# Reshaping a minibinder for a bacterial metallopeptidase family protein

The target is a bacterial protein of the metallopeptidase family. Its site is mostly helical, with a hydrophobic patch of leucines and a phenylalanine bordered by charged side chains.

Target sequence: MMTFEVFEETALEIAETFPEDLFQELNGGIMVRRHRRLHPAAQDHDLFVLGEYHVDRFLGRFIVLYYGSFELCFGYSSEEELRERIRKVLLHEFRHHLESLAGEYDLEIEDAVEISQYRYQKQIQKDLTESISGGRIDTADF

Starting binder, 90 residues: SEKAREFLRRLSEAKSNAQIVRTLSEMAKSDPELMREVGEELNRVLEGKGLRIPLLEGSGEDEIWFELLIFFFKNRDAVVEAAREVLESQ

In silico complex, binder last:
Amino acid sequence: MMTFEVFEETALEIAETFPEDLFQELNGGIMVRRHRRLHPAAQDHDLFVLGEYHVDRFLGRFIVLYYGSFELCFGYSSEEELRERIRKVLLHEFRHHLESLAGEYDLEIEDAVEISQYRYQKQIQKDLTESISGGRIDTADF
Amino acid sequence: SEKAREFLRRLSEAKSNAQIVRTLSEMAKSDPELMREVGEELNRVLEGKGLRIPLLEGSGEDEIWFELLIFFFKNRDAVVEAAREVLESQ
Repeated sequence: MMTFEVFEETALEIAETFPEDLFQELNGGIMVRRHRRLHPAAQDHDLFVLGEYHVDRFLGRFIVLYYGSFELCFGYSSEEELRERIRKVLLHEFRHHLESLAGEYDLEIEDAVEISQYRYQKQIQKDLTESISGGRIDTADF
Repeated sequence: SEKAREFLRRLSEAKSNAQIVRTLSEMAKSDPELMREVGEELNRVLEGKGLRIPLLEGSGEDEIWFELLIFFFKNRDAVVEAAREVLESQ
């Protein structure tokens, strides 16, 4: 696993590859936090937030990445795999940003569907086996 | 498909970045495979113009959404023209 400092540098490096248009009105930029963040809907302390998009009265619009959640979910991944995961999380949060600017709320509905899928998959796992899958969100397609 | 033609028509009429974002989001909400279908339809015309949307195999929904968005932001006139050409060829 990357150190926090290398992770932060890597995330910013990846973000710099994105077109400047995506950063429109992203006043707070991208923040990287050391701690992990448990999703409020987690039932077994196994649903962690990797990134978030925020609109704050004082800080404006910004994206947060949670290094602690990446460390927990991808601690044994290669550097190449981790870079690709960071890229995917950033793209997801930038999609939130752009849809918020366009007045769209469709991604919020999509996130709710993904959480419902997670809950359903956890129920099936409990019924079939008492296995704990790591501490990450798996969003397998339907 | 008829859904793909509907979204191509909306793209051909787009006049702002907000309309493009809304169209992409509605396309993804309707059927995520439509984004790939529309992108491939556009590429058949765009390749003749020396342009190509990078729709990599195995890309997720957000990645396809962003590839389309980025391409549309940079090449809106070409996309509008390509969408019209696809619609006229059918």

All structures and outcomes here are computed, so experiments could tell a different story.

The binder meets the target through its second and fourth helices. Each round makes two replacements in the template, the best design so far, and the outcome belongs to the pair.

## Round 1: serine 25 to isoleucine, aspartate 62 to phenylalanine

Q: What happens when two polar side chains turn hydrophobic?

A: The pair is disfavored by the calculation. In the template, Ser25 on helix 2 hydrogen-bonds to target Glu99, while Asp62 on helix 4 hydrogen-bonds to target His92 and forms a salt bridge with target Arg95. Neither new side chain can make such bonds, which may explain why the variant has no reliable placement.

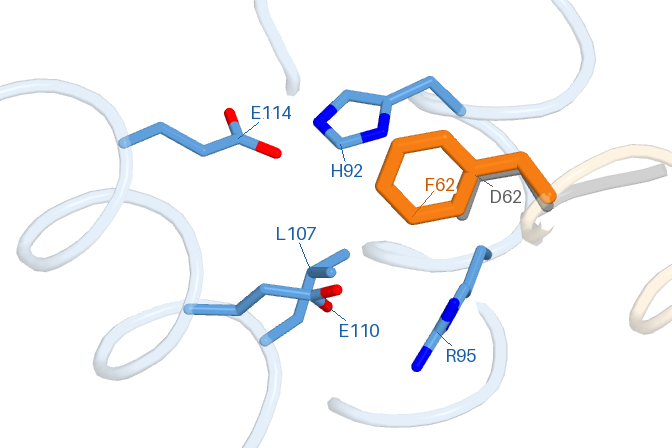
Aspartate 62 to phenylalanine is overlaid on the template pose, with the old side chain gray, the new one orange and target residues, including His92 and Arg95, blue. Each close-up shows one of several predicted models, with close polar atoms joined by dashes; the discussion ignores those that don't recur across predictions.

## Round 2: tryptophan 65 to aspartate, phenylalanine 66 to arginine

Q: How do charges fare in place of two rings on helix 4?

A: The calculation disfavors them. Binder Trp65 lies against target Arg95, Leu98 and Glu99, and binder Phe66 nestles among target Leu22, Leu91, Phe94, Arg95 and Leu98. The variant's position is uncertain, but burying charges in this greasy patch is probably costly.

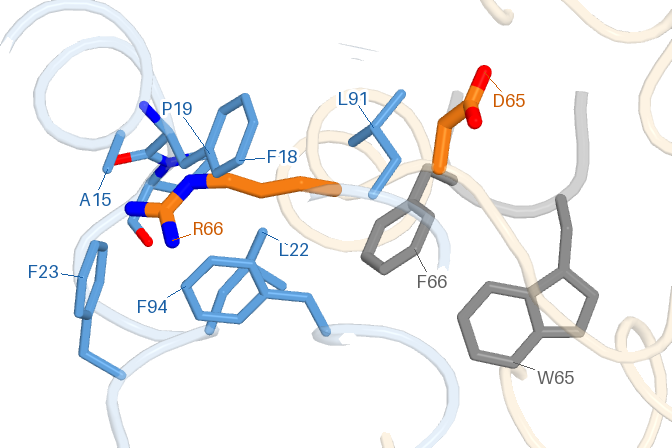
Tryptophan 65 to aspartate and phenylalanine 66 to arginine are overlaid near target Leu22, Leu91 and Phe94.

## Round 3: lysine 15 to glutamate, phenylalanine 73 to arginine

Q: What comes of reversing a loop charge and adding a charge to helix 4?

A: This variant is strongly favored by the calculation and becomes the template. Binder Phe73 only grazes target Asp21, whereas Arg73 forms a salt bridge with it. Binder position 15 has no lasting target contact either way, so the new charge pair is the likelier cause, though it is not tested alone.

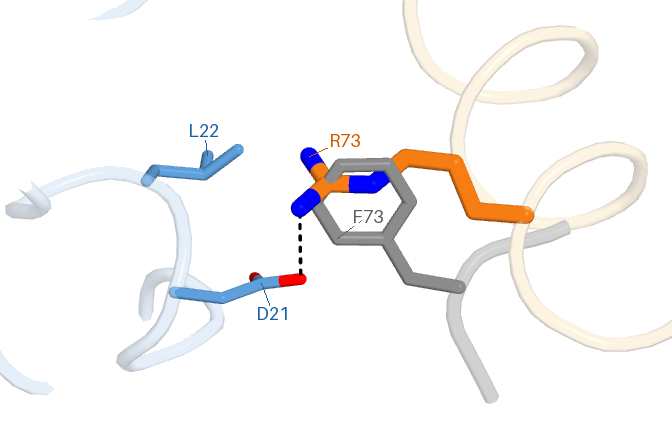
Phenylalanine 73 to arginine appears beside target Asp21 and Leu22.

## Round 4: aspartate 62 to tyrosine, tryptophan 65 to tyrosine

Q: How does helix 4 take two tyrosines?

A: They are strongly disfavored. The template's Asp62 touches target Leu91 as well as bonding to His92 and Arg95, and its Trp65 covers target Arg95 and Leu98. Tyrosine removes the charge at one position and shrinks the ring system at the other, and no dependable pose emerges.

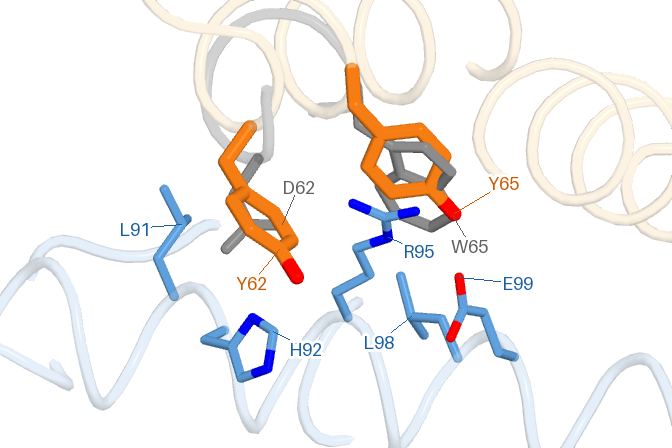
Aspartate 62 to tyrosine and tryptophan 65 to tyrosine are overlaid near target His92, Arg95 and Leu98.

## Round 5: valine 21 to lysine, arginine 22 to valine

Q: What if a positive charge shifts one place along helix 2?

A: The calculation heavily disfavors the shift. Binder Val21 rests on target Glu99 and Ala102, while binder Arg22 hydrogen-bonds to the Ala102 backbone and pairs with target Asp106. The variant cannot be placed with confidence. Lysine may fit the small contact poorly, and valine cannot reproduce arginine's bonds.

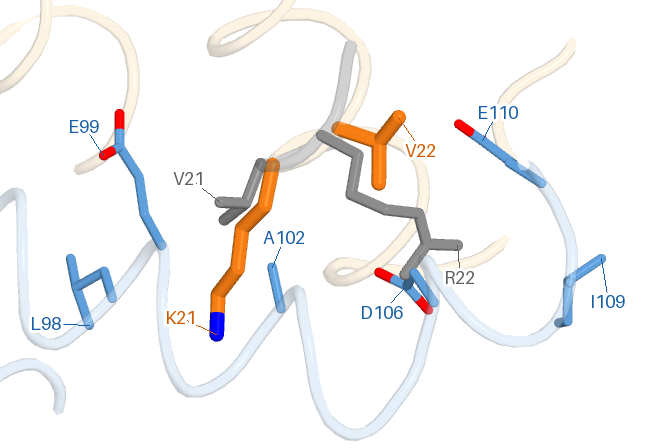
Valine 21 to lysine and arginine 22 to valine appear with target Glu99, Ala102 and Asp106.

## Round 6: serine 25 to lysine, aspartate 62 to glycine

Q: What follows from adding a base and removing an acid?

A: The result is disfavored by a wide margin. Lysine could in principle pair with target Glu99, the partner of binder Ser25, but no clear pose supports that idea. Glycine gives up the side chain that holds target His92 and Arg95, and it may loosen helix 4.

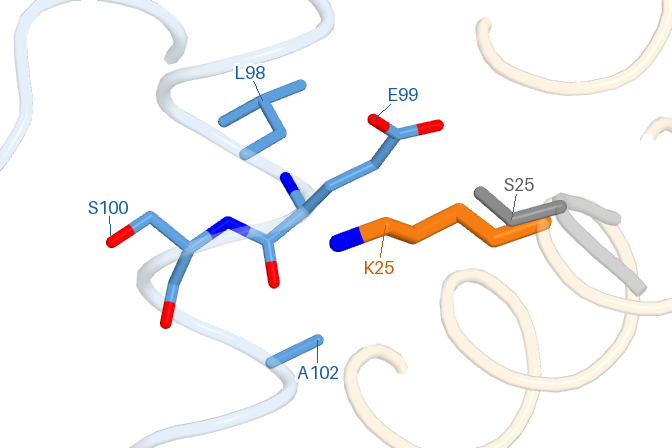
Serine 25 to lysine is overlaid near target Glu99 and Ala102.

## Round 7: tryptophan 65 to tyrosine, arginine 73 to tyrosine

Q: Do tyrosines suit these two helix 4 positions?

A: They are strongly disfavored by the calculation. Tyrosine cannot keep binder Arg73's salt bridge to target Asp21, and it offers target Arg95 and Leu98 less surface than tryptophan does. Either loss could contribute to the uncertain pose.

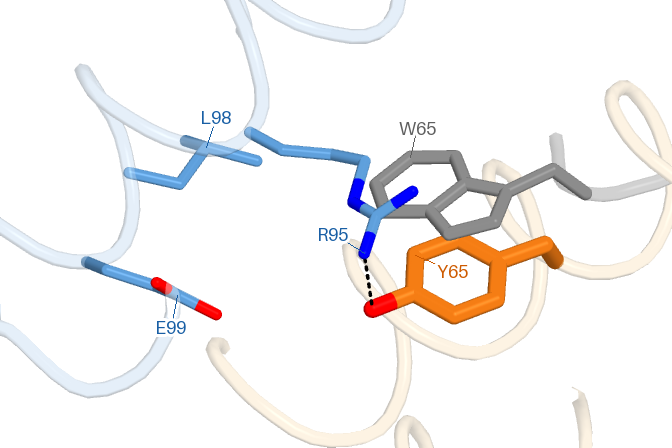
Tryptophan 65 to tyrosine is shown with target Arg95, Leu98 and Glu99.

## Round 8: serine 25 to asparagine, tryptophan 65 to glycine

Q: What about an amide on helix 2 and a glycine on helix 4?

A: The calculation sharply disfavors this combination and finds no settled arrangement. Glycine removes the whole ring system that covers target Arg95 and Leu98. Asparagine can still hydrogen-bond, but may be too long for serine's place against target Glu99.

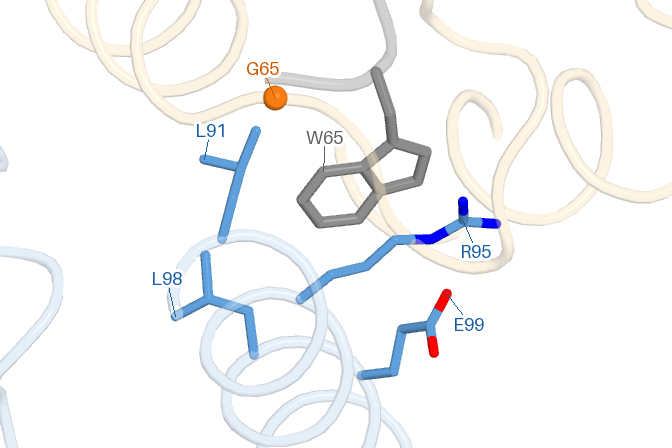
Tryptophan 65 to glycine is overlaid near target Arg95 and Leu98.

## Round 9: lysine 3 to glutamate, valine 80 to lysine

Q: How do charge changes on helices 1 and 5 play out?

A: They are favored by the calculation, and both enter the template. Neither position keeps a contact with the target before or after, so their contacts do not explain the gain.

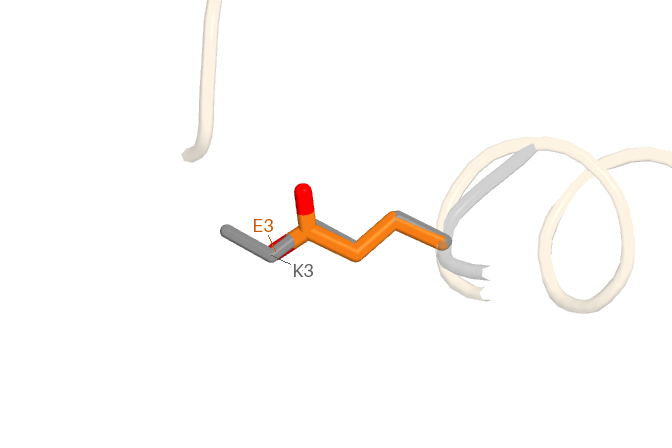
Lysine 3 to glutamate is shown with the old binder overlaid on the new pose and no target residue nearby.

## Round 10: lysine 29 to threonine, aspartate 62 to isoleucine

Q: What do two branched side chains do here?

A: The variant is heavily disfavored. Binder Lys29, on helix 2, has no regular target partner, whereas binder Asp62 bonds to target His92 and Arg95. Losing that acid seems the likelier reason the binder has no convincing placement.

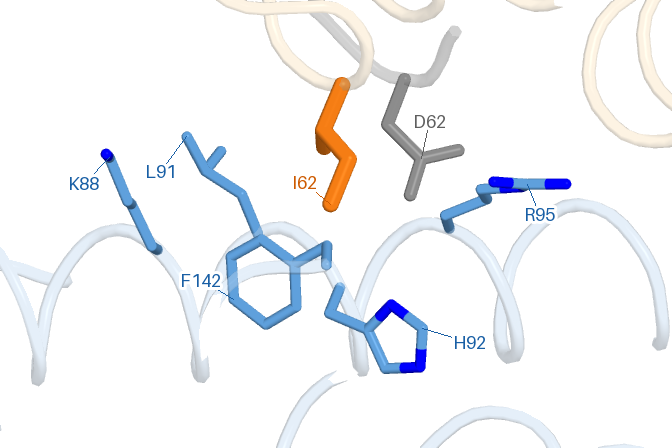
Aspartate 62 to isoleucine appears with target Leu91, His92 and Arg95.

## Round 11: alanine 18 to tyrosine, phenylalanine 66 to tyrosine

Q: What if each interface helix receives a tyrosine?

A: The calculation strongly disfavors the pair. Binder Tyr18 still touches target Ala102, but binder Arg22 loses its hydrogen bond to that residue's backbone. Binder Tyr66 keeps target Leu22 and Leu91 and gains Pro19, while losing Phe94, Arg95 and Leu98. Its hydroxyl may be pushing the ring out of its hydrophobic seat.

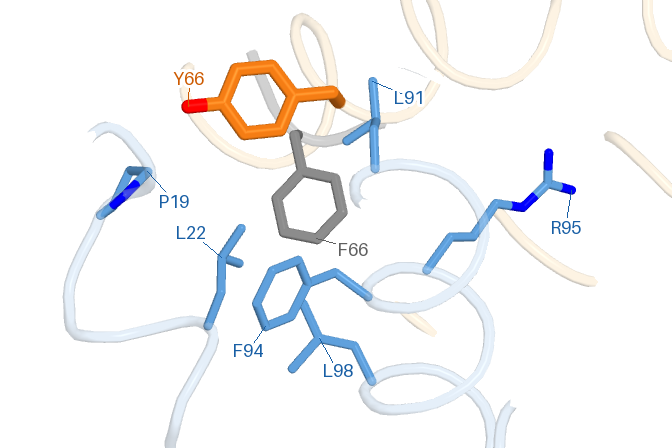
Phenylalanine 66 to tyrosine is shown among target Pro19, Leu22, Leu91, Phe94, Arg95 and Leu98.

## Round 12: serine 25 to valine, leucine 56 to lysine

Q: How do a valine on helix 2 and a lysine in a loop fare?

A: Together they are strongly disfavored. Binder Val25 touches target Glu99 but cannot hydrogen-bond to it, and binder position 56 stays without a stable target contact. Helix 2 appears to slip: its Ala18 loses contact with target Ala102, its Val21 leaves Glu99, and its Arg22 drops the bond to the Ala102 backbone.

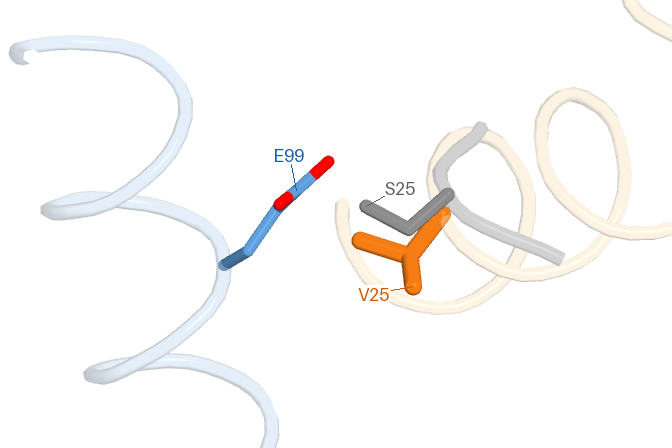
Serine 25 to valine appears beside target Glu99, with the old binder overlaid on the new pose.

## Round 13: lysine 29 to tyrosine, glutamate 63 to methionine

Q: What happens when each interface helix sheds a charge?

A: This design is disfavored by a large margin. Binder Glu63 sits near the like charge of target Glu84, but also forms a salt bridge with target Arg87, and methionine would remove both interactions. With the pose unresolved, the added bulk at binder position 29 cannot be ruled out as a cause.

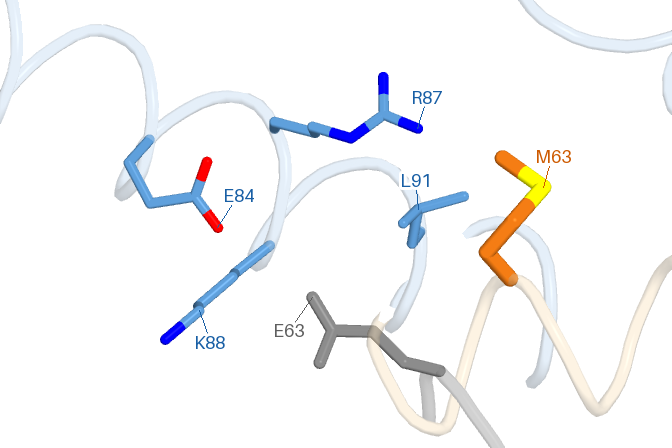
Glutamate 63 to methionine is shown with target Glu84, Arg87, Lys88 and Leu91.

## Round 14: valine 21 to serine, alanine 28 to tyrosine

Q: What if one helix 2 side chain shrinks and another grows?

A: The calculation disfavors this strongly and leaves the pose in doubt. Serine offers less hydrophobic surface than valine to target Glu99 and Ala102. Binder Ala28 just brushes target Arg95, so a tyrosine there might crowd it.

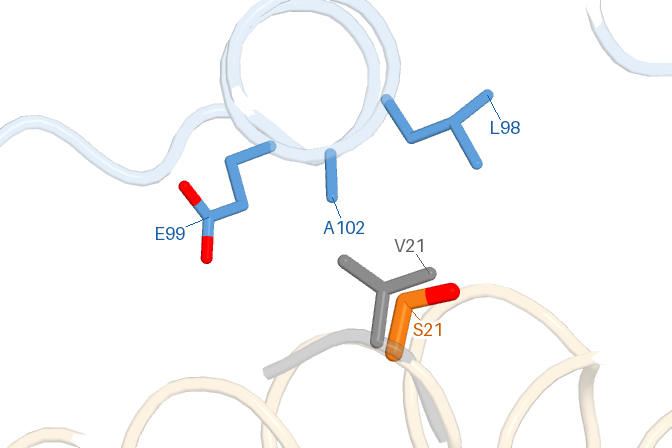
Valine 21 to serine is overlaid near target Leu98, Glu99 and Ala102.

## Round 15: aspartate 62 to proline, tryptophan 65 to phenylalanine

Q: How does helix 4 respond to a proline and a smaller aromatic?

A: The replacements are sharply disfavored, with no trustworthy pose. Proline cannot make aspartate's bonds to target His92 and Arg95, and phenylalanine probably covers less of target Arg95 and Leu98.

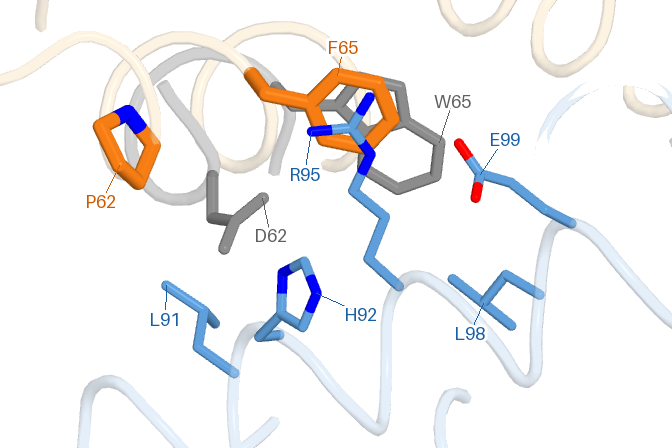
Aspartate 62 to proline and tryptophan 65 to phenylalanine are overlaid near target His92, Arg95 and Leu98.

## Round 16: serine 25 to asparagine, lysine 29 to tyrosine

Q: What do these replacements, one helical turn apart, do together?

A: They are heavily disfavored by the calculation. Of the two original binder residues, only Ser25 consistently engages the target, through Glu99. That spot may need a compact hydroxyl, though the uncertain pose leaves the tyrosine's role open.

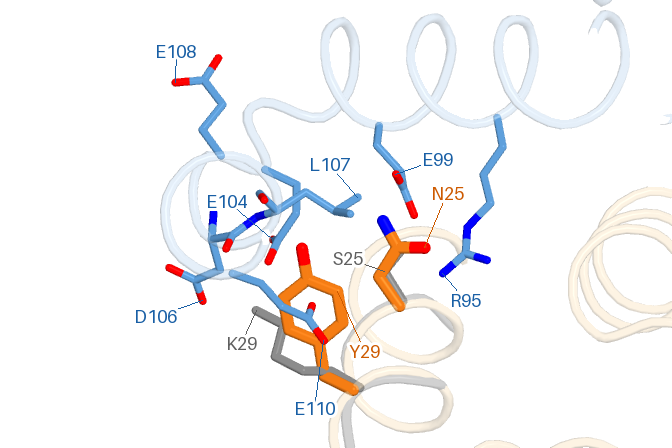
Serine 25 to asparagine and lysine 29 to tyrosine are overlaid near target Arg95, Glu99 and Glu104.

## Round 17: arginine 22 to phenylalanine, phenylalanine 66 to aspartate

Q: What if helix 2 gains a ring and helix 4 trades one for a charge?

A: The calculation strongly disfavors the trade and cannot position the binder reliably. Phenylalanine lacks arginine's donor for the target Ala102 backbone, while aspartate would put a charge against target Leu22, Leu91 and Phe94, probably a poor match.

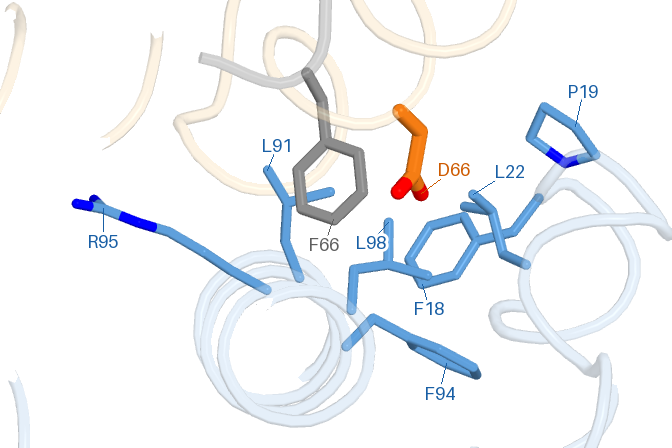
Phenylalanine 66 to aspartate is overlaid near target Leu22, Leu91, Phe94 and Leu98.

## Round 18: leucine 56 to proline, isoleucine 70 to methionine

Q: What comes of a loop proline and a methionine on helix 4?

A: The pair is favored by the calculation and joins the template. Binder Ile70 rests against target Pro19, whereas Met70 only skims target Pro19 and Leu22. Binder position 56 has no persistent target contact in either form. These contacts do not account for the gain, though proline might usefully stiffen the loop.

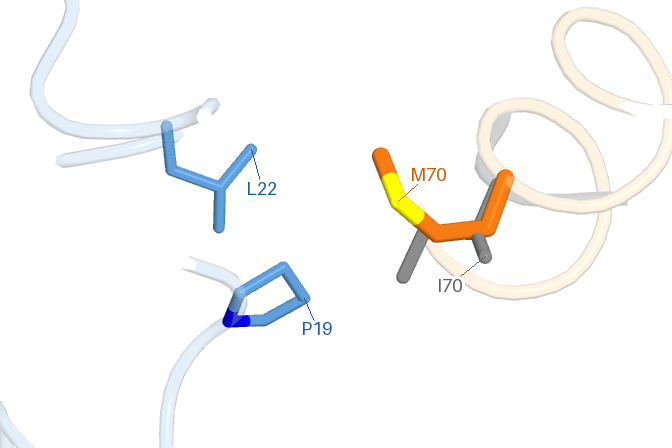
Isoleucine 70 to methionine appears beside target Pro19 and Leu22.

## Round 19: isoleucine 64 to valine, leucine 69 to valine

Q: What is the effect of trimming two hydrophobic side chains on helix 4?

A: The trimming is disfavored, and the template stands. Binder position 64 still has no steady target partner, position 69 still lightly touches target Leu98, and binder Met70 now settles against target Pro19. The interface offers no clear explanation.

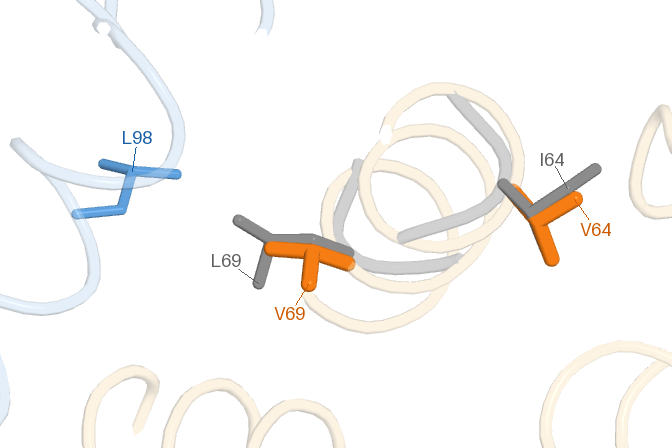
Isoleucine 64 to valine and leucine 69 to valine appear with target Leu98, with the old binder overlaid on the new pose.

## The final design and what the target wants

The best design comes from round 18 and is strongly favored over the start, with a confidently predicted interface. It carries lysine 3 to glutamate, lysine 15 to glutamate, leucine 56 to proline, isoleucine 70 to methionine, phenylalanine 73 to arginine and valine 80 to lysine.

Final sequence: SEEAREFLRRLSEAESNAQIVRTLSEMAKSDPELMREVGEELNRVLEGKGLRIPLPEGSGEDEIWFELLMFFRKNRDAVKEAAREVLESQ

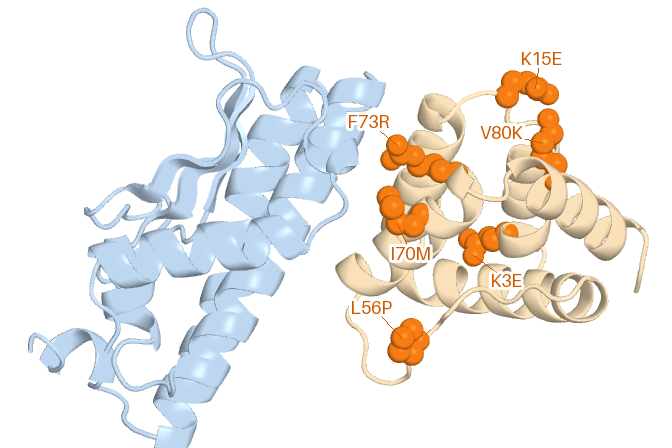
The final complex shows the target in pale blue and the binder in pale orange, with side chains that differ from the start as orange spheres.

The predictions favor an aromatic center on binder helix 4, with Phe66 among target Leu22, Leu91, Phe94 and Leu98, and a broad Trp65 across target Arg95 and Leu98. Around it they favor matched polar partners: binder Asp62 for target His92 and Arg95, binder Glu63 for target Arg87, and binder Arg73 for target Asp21. Binder Glu61 also pairs with Arg95, but is never varied.

On helix 2, they favor compact Ala18 and Val21 against target Ala102, an Arg22 that reaches the same residue's backbone, and the small hydroxyl of Ser25 for target Glu99.

Because replacements come in pairs, each single-position preference is an inference. Taken together, the predictions argue against charging or shrinking the central rings, adding a hydroxyl to binder Phe66, removing the acid at position 62 or enlarging position 25. The favored changes all lie at the rim of the interface or away from it.